Substitutions in an antibody Fv against UPF0102 protein CEN92_482

The target was UPF0102 protein CEN92_482: MTKRRKKLGSEAERIAARYLASQGLKILERNHRNKIGELDIIAKDGDIFIIVEVKAKTGTGAGSPEEMVNYYKQKKLINTAKAYFMLQGIENPDWRIDVVAVDFDIFGDHKINWLKNAVEDF

The starting Fv, numbered sequentially along each chain, was: VH: QVQLQESGPGLVKPSETLSLTCAVSGHSISSDAYYGWIRQPPGRGLEWIGSIYDEEITFTNPSLKSRATISVDTSKNQFSLKLNSVTAADTAVYYCAREETGGYGYDYWGQGTLVTVSS VL: DIQLTQSPSFLSASVGDRVTIICRASQGIYSLLAWYQQKPGKAPKLLIYAASKLESGVPSRFSGSGSGTEFTLTISSLQPEDFATYYCQQYSTNPKTFGQGTKVEIK

This is the structural model for those sequences.
């Protein structure tokens, strides 16, 4: 990952977490790692756990944020989330996976697109 | 090692504003954590006042929201509580505390400071 | 708001006894519950988080269990230094709320 892309990714995650918190979600954990994979943001909306994948982009390049979550990434996200719940002792959670896309313009401003239930368990 | 310390006046007159500051050392207040205020009236249980996430996003107890304001001074690594229009019912020991994200509860507490609301 | 009710509110026990404190939530909170110990004149000290995970530096005689709406703090062999008031606290949903406390006296 290039220096600029790494900086954009870290900034996008902070922006996403702040945005989700401002919308009333409780941020439970960021950058969770387990033996299966990584989760960018783990949050809670009332009784529902929200696993959030954060995508950072500049400009209106090819592909939408939704298209950046391919089949293999989706399966990995689902399995990583299930491992998280197992590790926490959380039984039968109500949960979903959302995508938060942070699109930076050339002036350093950003737009946020929150795509609820963007990944479904197969 | 993280340390939190409350400071502010121990005596406040009714109808005035209670103002407290929590100094944080050993950890940046800009980190991914919740910094909160909890109070305990003498001989009674604990009441959550509110918290601030990542410098800017505040949450307050609905019972106090109109009176309570939490703010941050990142240059001093401090956060503060203002509670407007106090009454004798606001007499309590006030604690500041840190909740690390990841579901850990409040793992660091200040020593507490008694604030008495009295004429 | 999620109400937490502790039982008993008060207990008296001898050194070496097994002590059990129950916390019940008015609605499901998964495992997002912490236990605190508070000694007179001191700030609360975190003992247990995530219902069952022991905070670093806490003696292994303390344990927690439960999920959903019922939770238990257990002291397997009560020591003289364990006299204190114990609080449960949920961090599942704002506003954060505490149980009313359980005062443990050592006899």

Every structure and outcome described here was predicted by a model, and none was measured.

The candidate bearing heavy-chain Y34G with light-chain G28A and L32W was predicted to underperform the starting design, which served as the reference until something improved on it. Heavy-chain Tyr34 had hydrogen-bonded to the backbone of target Ile27, while light-chain Gly28 grazed target Asp47 and Leu32 rested against target Lys44. The candidate could not be placed reliably on the target. Losing the tyrosine or crowding the interface with tryptophan could each have been responsible.

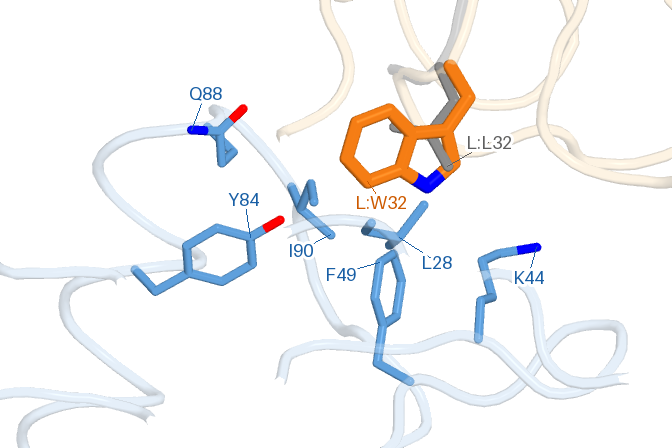
Light-chain L32W is overlaid on the reference pose near target Leu28, Lys44 and Phe49, with the old side chain gray, the new one orange and target residues blue. These views use one predicted model apiece and draw its polar contacts as dashes; the text goes by what most predictions agree on, which may be fewer bonds.

On its own, heavy-chain Y34M decreased the predicted affinity. Methionine retains some bulk at this CDR-H1 position but lacks the hydroxyl with which tyrosine can bond to the backbone of target Ile27. No dependable complex emerged, but the loss of that bond would fit both the glycine and methionine results.

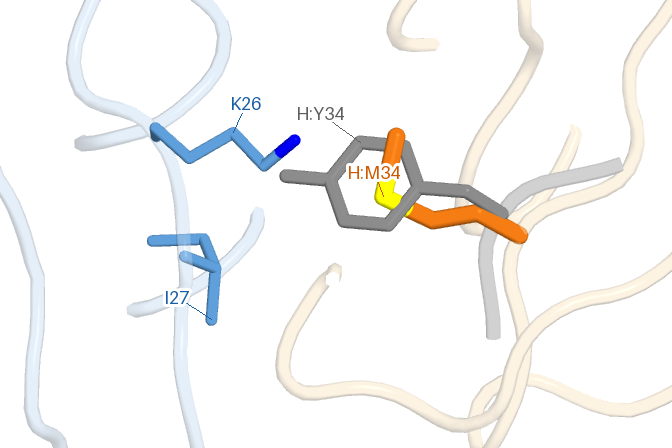
Heavy-chain Y34M is overlaid on the reference pose beside target Lys26 and Ile27.

Light-chain G28S and S31D, both in CDR-L1, were expected to leave the antibody binding less tightly. Gly28 had only brushed target Asp47, whereas Ser31 had hydrogen-bonded to the backbone of target Gly89. Aspartate would be a poor partner for a backbone carbonyl, although the new arrangement was uncertain and neither substitution was tested alone.

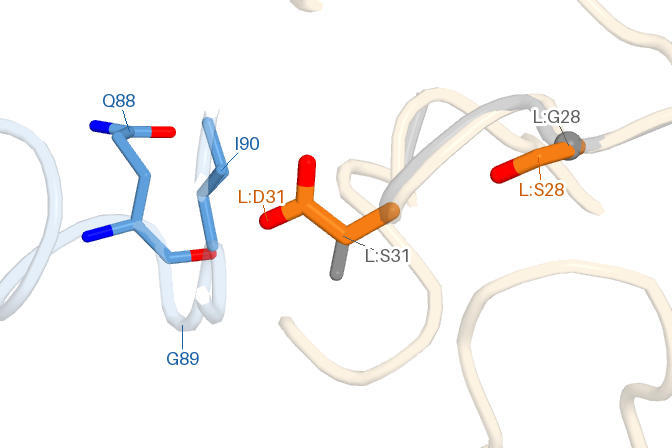
Light-chain S31D and G28S are overlaid on the reference pose with target Gln88, Gly89 and Ile90.

Heavy-chain G102D loosened the predicted hold on the target. In CDR-H3, Gly102 had bonded backbone to backbone with Leu28 in a target strand. The variant's position was unresolved, but such a close approach probably left little room for a side chain, especially an acidic one near target Glu29.

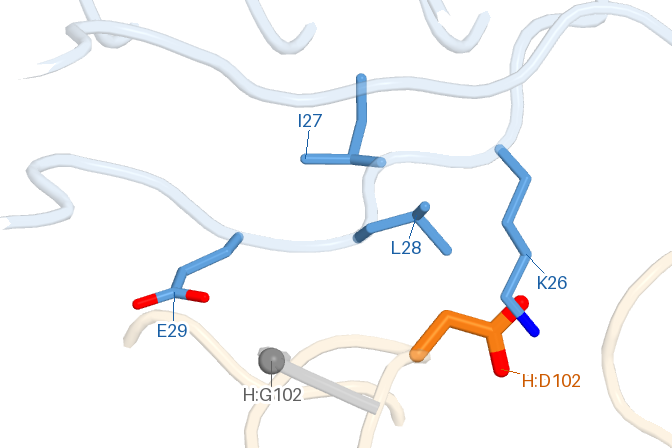
Heavy-chain G102D is overlaid on the reference pose alongside target Lys26, Ile27, Leu28 and Glu29.

The candidate with light-chain L32I fell short of the reference in the prediction. Leu32 had lain against target Lys44, whose long side chain offers a hydrocarbon surface. Isoleucine is similarly hydrophobic but branches nearer the backbone, so shape may have mattered, though there was no trustworthy complex to confirm it.

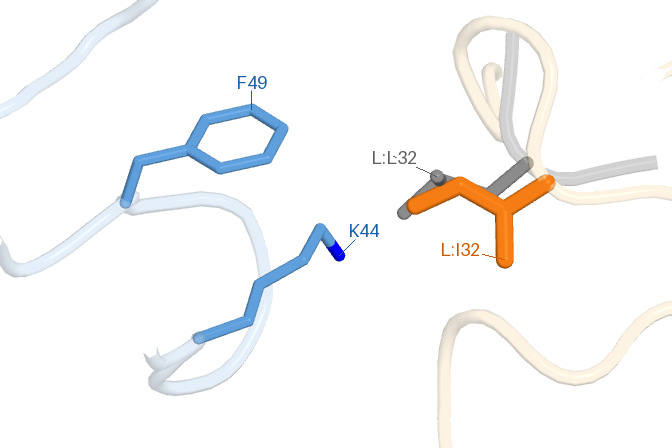
Light-chain L32I is shown with target Lys44 and Phe49.

Within CDR-L3, light-chain K96D lowered the computed affinity. Lys96 had sat near the likewise positive target Lys26, so reversing its charge might have seemed helpful. The candidate had no well-defined binding mode, and the earlier contacts did not explain the loss.

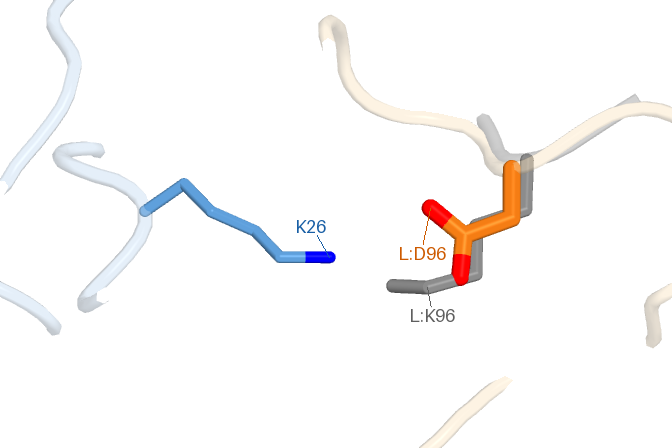
Light-chain K96D is overlaid on the reference pose near target Lys26.

Heavy-chain F59V with light-chain S31G was predicted to leave binding weaker. Heavy-chain Phe59 had merely skimmed target Ala21, and glycine removed the light-chain hydroxyl available to the backbone of target Gly89. That lost bond was a plausible cause, but the paired substitutions and an uncertain placement left the question open.

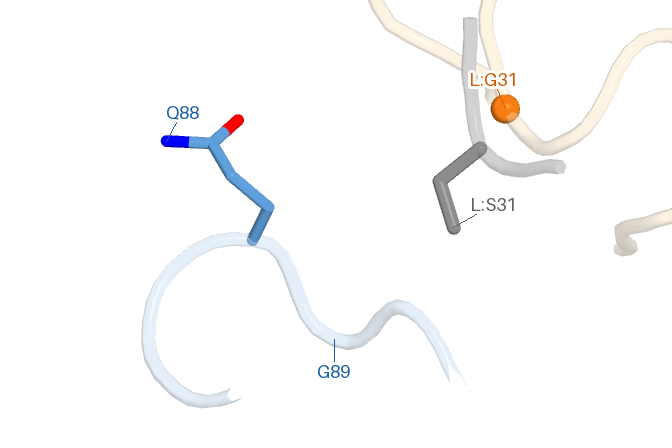
Light-chain S31G is shown with target Gln88 and Gly89.

Heavy-chain D32S and D54R with light-chain Y91R left the modelled grip looser. Heavy-chain Asp32 had formed a salt bridge with target Arg30, and Asp54 with target Arg14 and Arg18, while the backbone of light-chain Tyr91 bonded to target Lys26. The new contacts could not be established, but adding arginines opposite these basic residues probably caused repulsion.

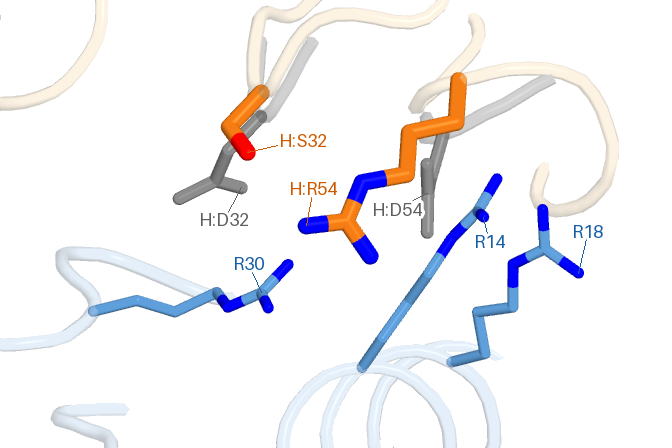
Heavy-chain D54R and D32S are overlaid on the reference pose with target Arg14, Arg18 and Arg30.

The candidate carrying heavy-chain Y53S and G102S was computed to underperform the reference. Tyr53 in CDR-H2 had covered target Ala17, Ala21 and Ile27, a hydrophobic patch that a small, polar serine would struggle to fill. Replacing Gly102 may also have disturbed its backbone pairing with target Leu28. The effects could not be separated, and the complex was poorly defined.

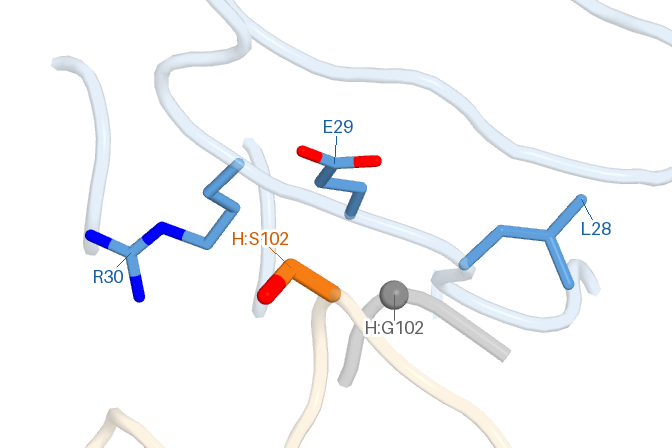
Heavy-chain G102S is overlaid on the reference pose near target Leu28, Glu29 and Arg30.

Within CDR-H3, heavy-chain G103L increased the predicted affinity, and this candidate became the reference. Gly103 had grazed target Leu28, yet leucine made no consistent contact, and the backbone bond from light-chain Tyr91 to target Lys26 disappeared. The contacts therefore did not explain the gain. Leucine may have restricted the loop's flexibility.

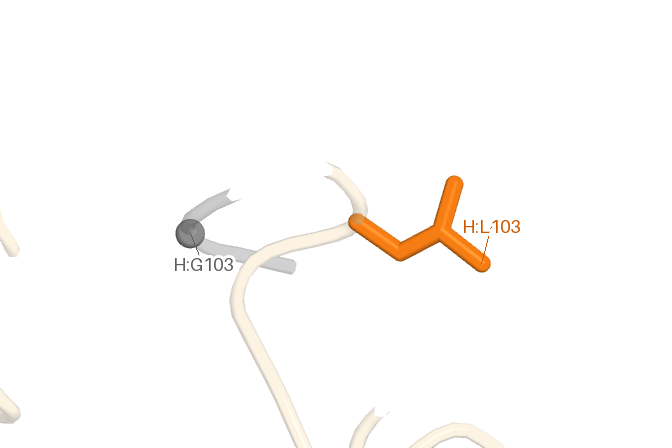
Heavy-chain G103L is shown with the earlier antibody overlaid on the new pose and no target residue near enough to draw.

Light-chain Y30N and L32F were expected to leave the antibody binding far less tightly. Tyr30 in CDR-L1 had nestled among target Lys44, Asp47, Phe49, Ile90 and Pro93 and hydrogen-bonded to the Asp47 backbone. Asparagine could hardly fill that space, while phenylalanine may have fitted target Lys44 less well than leucine did. No reliable placement was found, and either substitution could have contributed.

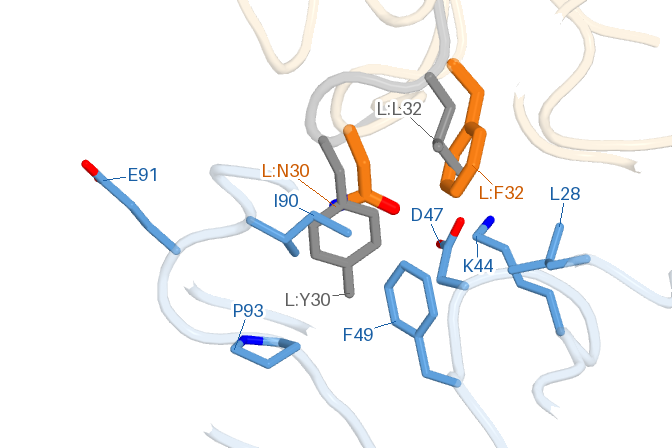
Light-chain Y30N and L32F are shown with target residues including Lys44, Asp47, Phe49, Ile90 and Pro93.

Heavy-chain F59H left the predicted hold about as it was, and was not carried forward. Phe59 in CDR-H2 had lightly touched target Ala21, Gly24 and Leu25, and histidine made no lasting contact. This peripheral position apparently tolerated a more polar ring.

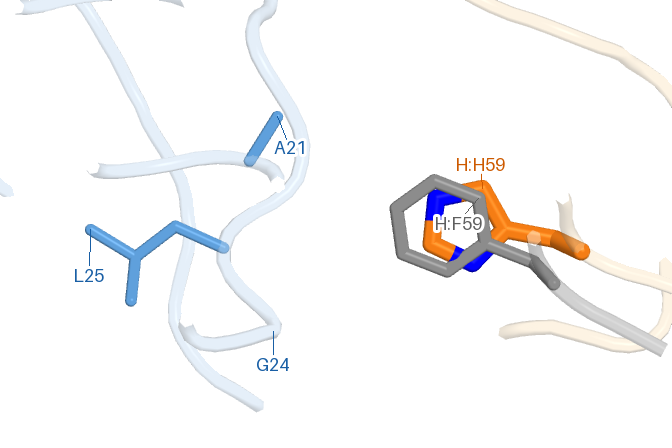
Heavy-chain F59H is shown with target Ala21, Gly24 and Leu25.

The candidate bearing heavy-chain I57Q was predicted to fall far below the reference. Ile57 in CDR-H2 had pressed against Ala21 and Ser22 on a target helix. Although the variant's contacts were unresolved, a flexible, polar glutamine probably suited that surface less well than a compact hydrophobic group.

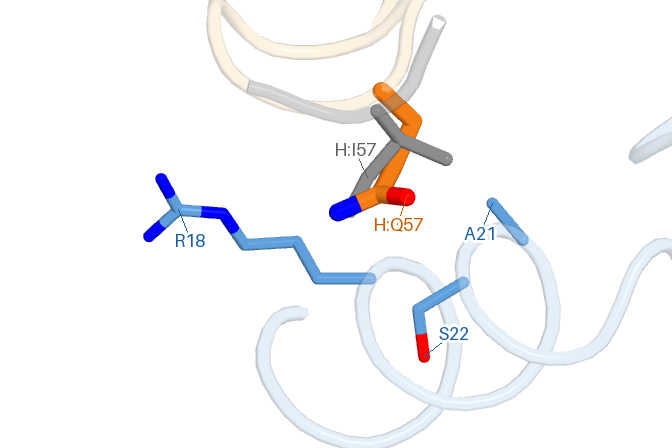
Heavy-chain I57Q is shown with target Arg18, Ala21 and Ser22.

Light-chain S31N raised the computed affinity and was kept in the reference. The hydrogen bond from this position moved from the backbone of target Gly89 to that of Gln88. Elsewhere, heavy-chain Leu103 settled against target Glu29, and light-chain Tyr91 regained its backbone bond to target Lys26. Serine and asparagine side chains can both donate hydrogen bonds, which the earlier aspartate and glycine could not offer, suggesting that a donor was useful here.

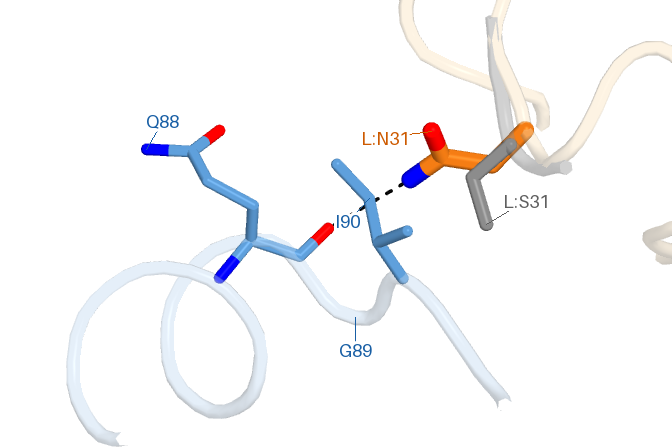
Light-chain S31N is shown with target Gln88, Gly89 and Ile90.

Heavy-chain S30D and D32S in CDR-H1 were predicted to leave the antibody binding more tightly, and both entered the reference. Position 30 had no persistent contact before or after, and Ser32 only brushed target Arg30, giving up the salt bridge. Meanwhile, heavy-chain Glu56 and Ile57 gained packing against target Arg18. The benefit may thus have been indirect, and could not be assigned to either substitution.

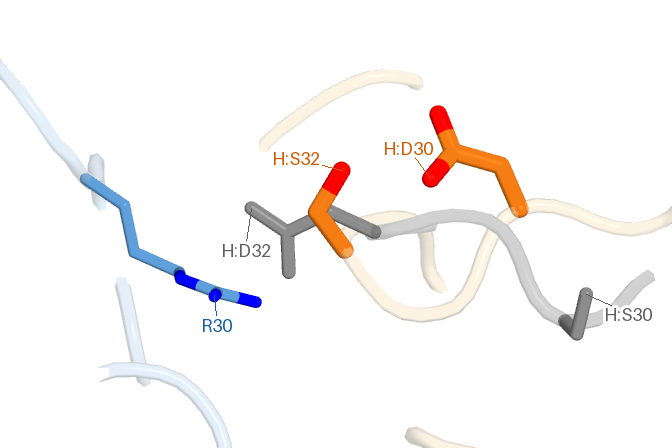
Heavy-chain D32S and S30D are shown with target Arg30.

Heavy-chain T101S with light-chain Y91S loosened the modelled hold. Local contacts survived: heavy-chain residue 101 still grazed target Leu28, and the backbone of light-chain residue 91 still bonded to target Lys26. Farther away, heavy-chain Tyr53 traded target Ala17 and Ala21 for Arg30, heavy-chain Asp54 switched a salt bridge from target Arg14 to Arg30, and heavy-chain Ile57 reached target Ala17. The smaller side chains may have changed how the antibody sat against the helix.

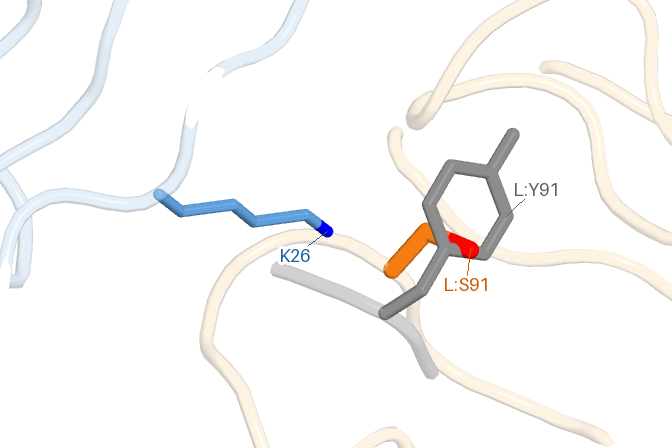
Light-chain Y91S is shown with target Lys26.

The candidate with heavy-chain D30K, E55S and I57V outperformed the reference in the prediction and replaced it. Residue 30 still had no stable target contact, and Ser55 lost what had become only a glancing contact between Glu55 and target Arg14. Val57 kept the packing against target Ala21 and Ser22 but not Arg18, which also lost its hydrogen bond to the heavy-chain Asp54 backbone. Valine preserved the hydrophobic character that glutamine lacked, but these contacts did not account for the gain.

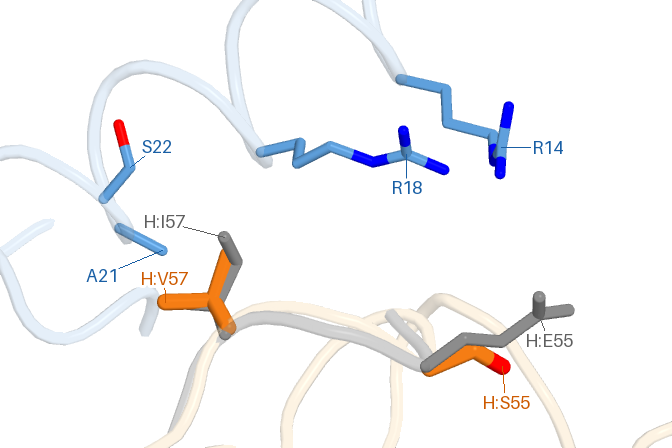
Heavy-chain I57V and E55S are shown with target Arg14, Arg18, Ala21 and Ser22.

That candidate was the best overall, predicted to be far better than the start and with a confidently modelled interface. It carried heavy-chain S30K, D32S, E55S, I57V and G103L, and light-chain S31N: VH: QVQLQESGPGLVKPSETLSLTCAVSGHSIKSSAYYGWIRQPPGRGLEWIGSIYDSEVTFTNPSLKSRATISVDTSKNQFSLKLNSVTAADTAVYYCAREETGLYGYDYWGQGTLVTVSS VL: DIQLTQSPSFLSASVGDRVTIICRASQGIYNLLAWYQQKPGKAPKLLIYAASKLESGVPSRFSGSGSGTEFTLTISSLQPEDFATYYCQQYSTNPKTFGQGTKVEIK

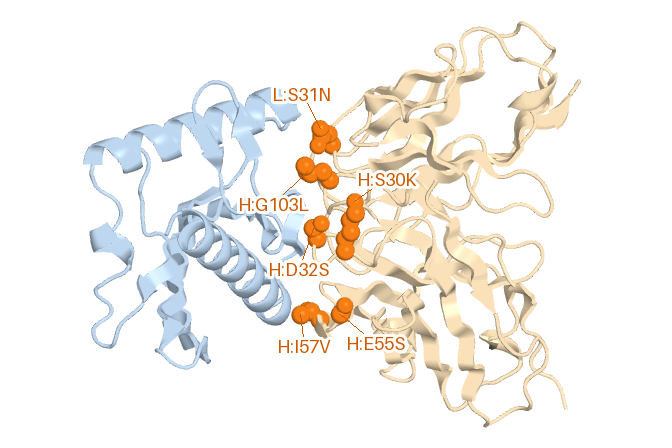
The final complex is shown with the target pale blue, the antibody pale orange and the side chains that differ from the start as orange spheres.

Against the target helix, the predictions favored a heavy chain with acidic Asp54 facing Arg14 and Arg18, Glu56 also facing Arg18, aromatic Tyr53 over Ala17 and Ala21, and a branched hydrophobic residue at 57. Along the target strand, they favored heavy-chain Tyr34 and Gly102 for backbone hydrogen bonds, with Leu103 lying against target Leu28 and Glu29. Heavy-chain Glu99, never varied, paired with target Lys26. In the light chain, they favored aromatic Tyr30, the hydrogen-bond donor Asn31, and Leu32 against target Lys44.

The predictions disfavored methionine at heavy-chain 34, glutamine at 57 and aspartate at 102, as well as isoleucine at light-chain 32 and charge reversal at 96. With less certainty, since the substitutions came in groups, they also argued against putting arginine opposite the target's basic residues or shrinking heavy-chain Tyr53 and light-chain Tyr30 and Tyr91.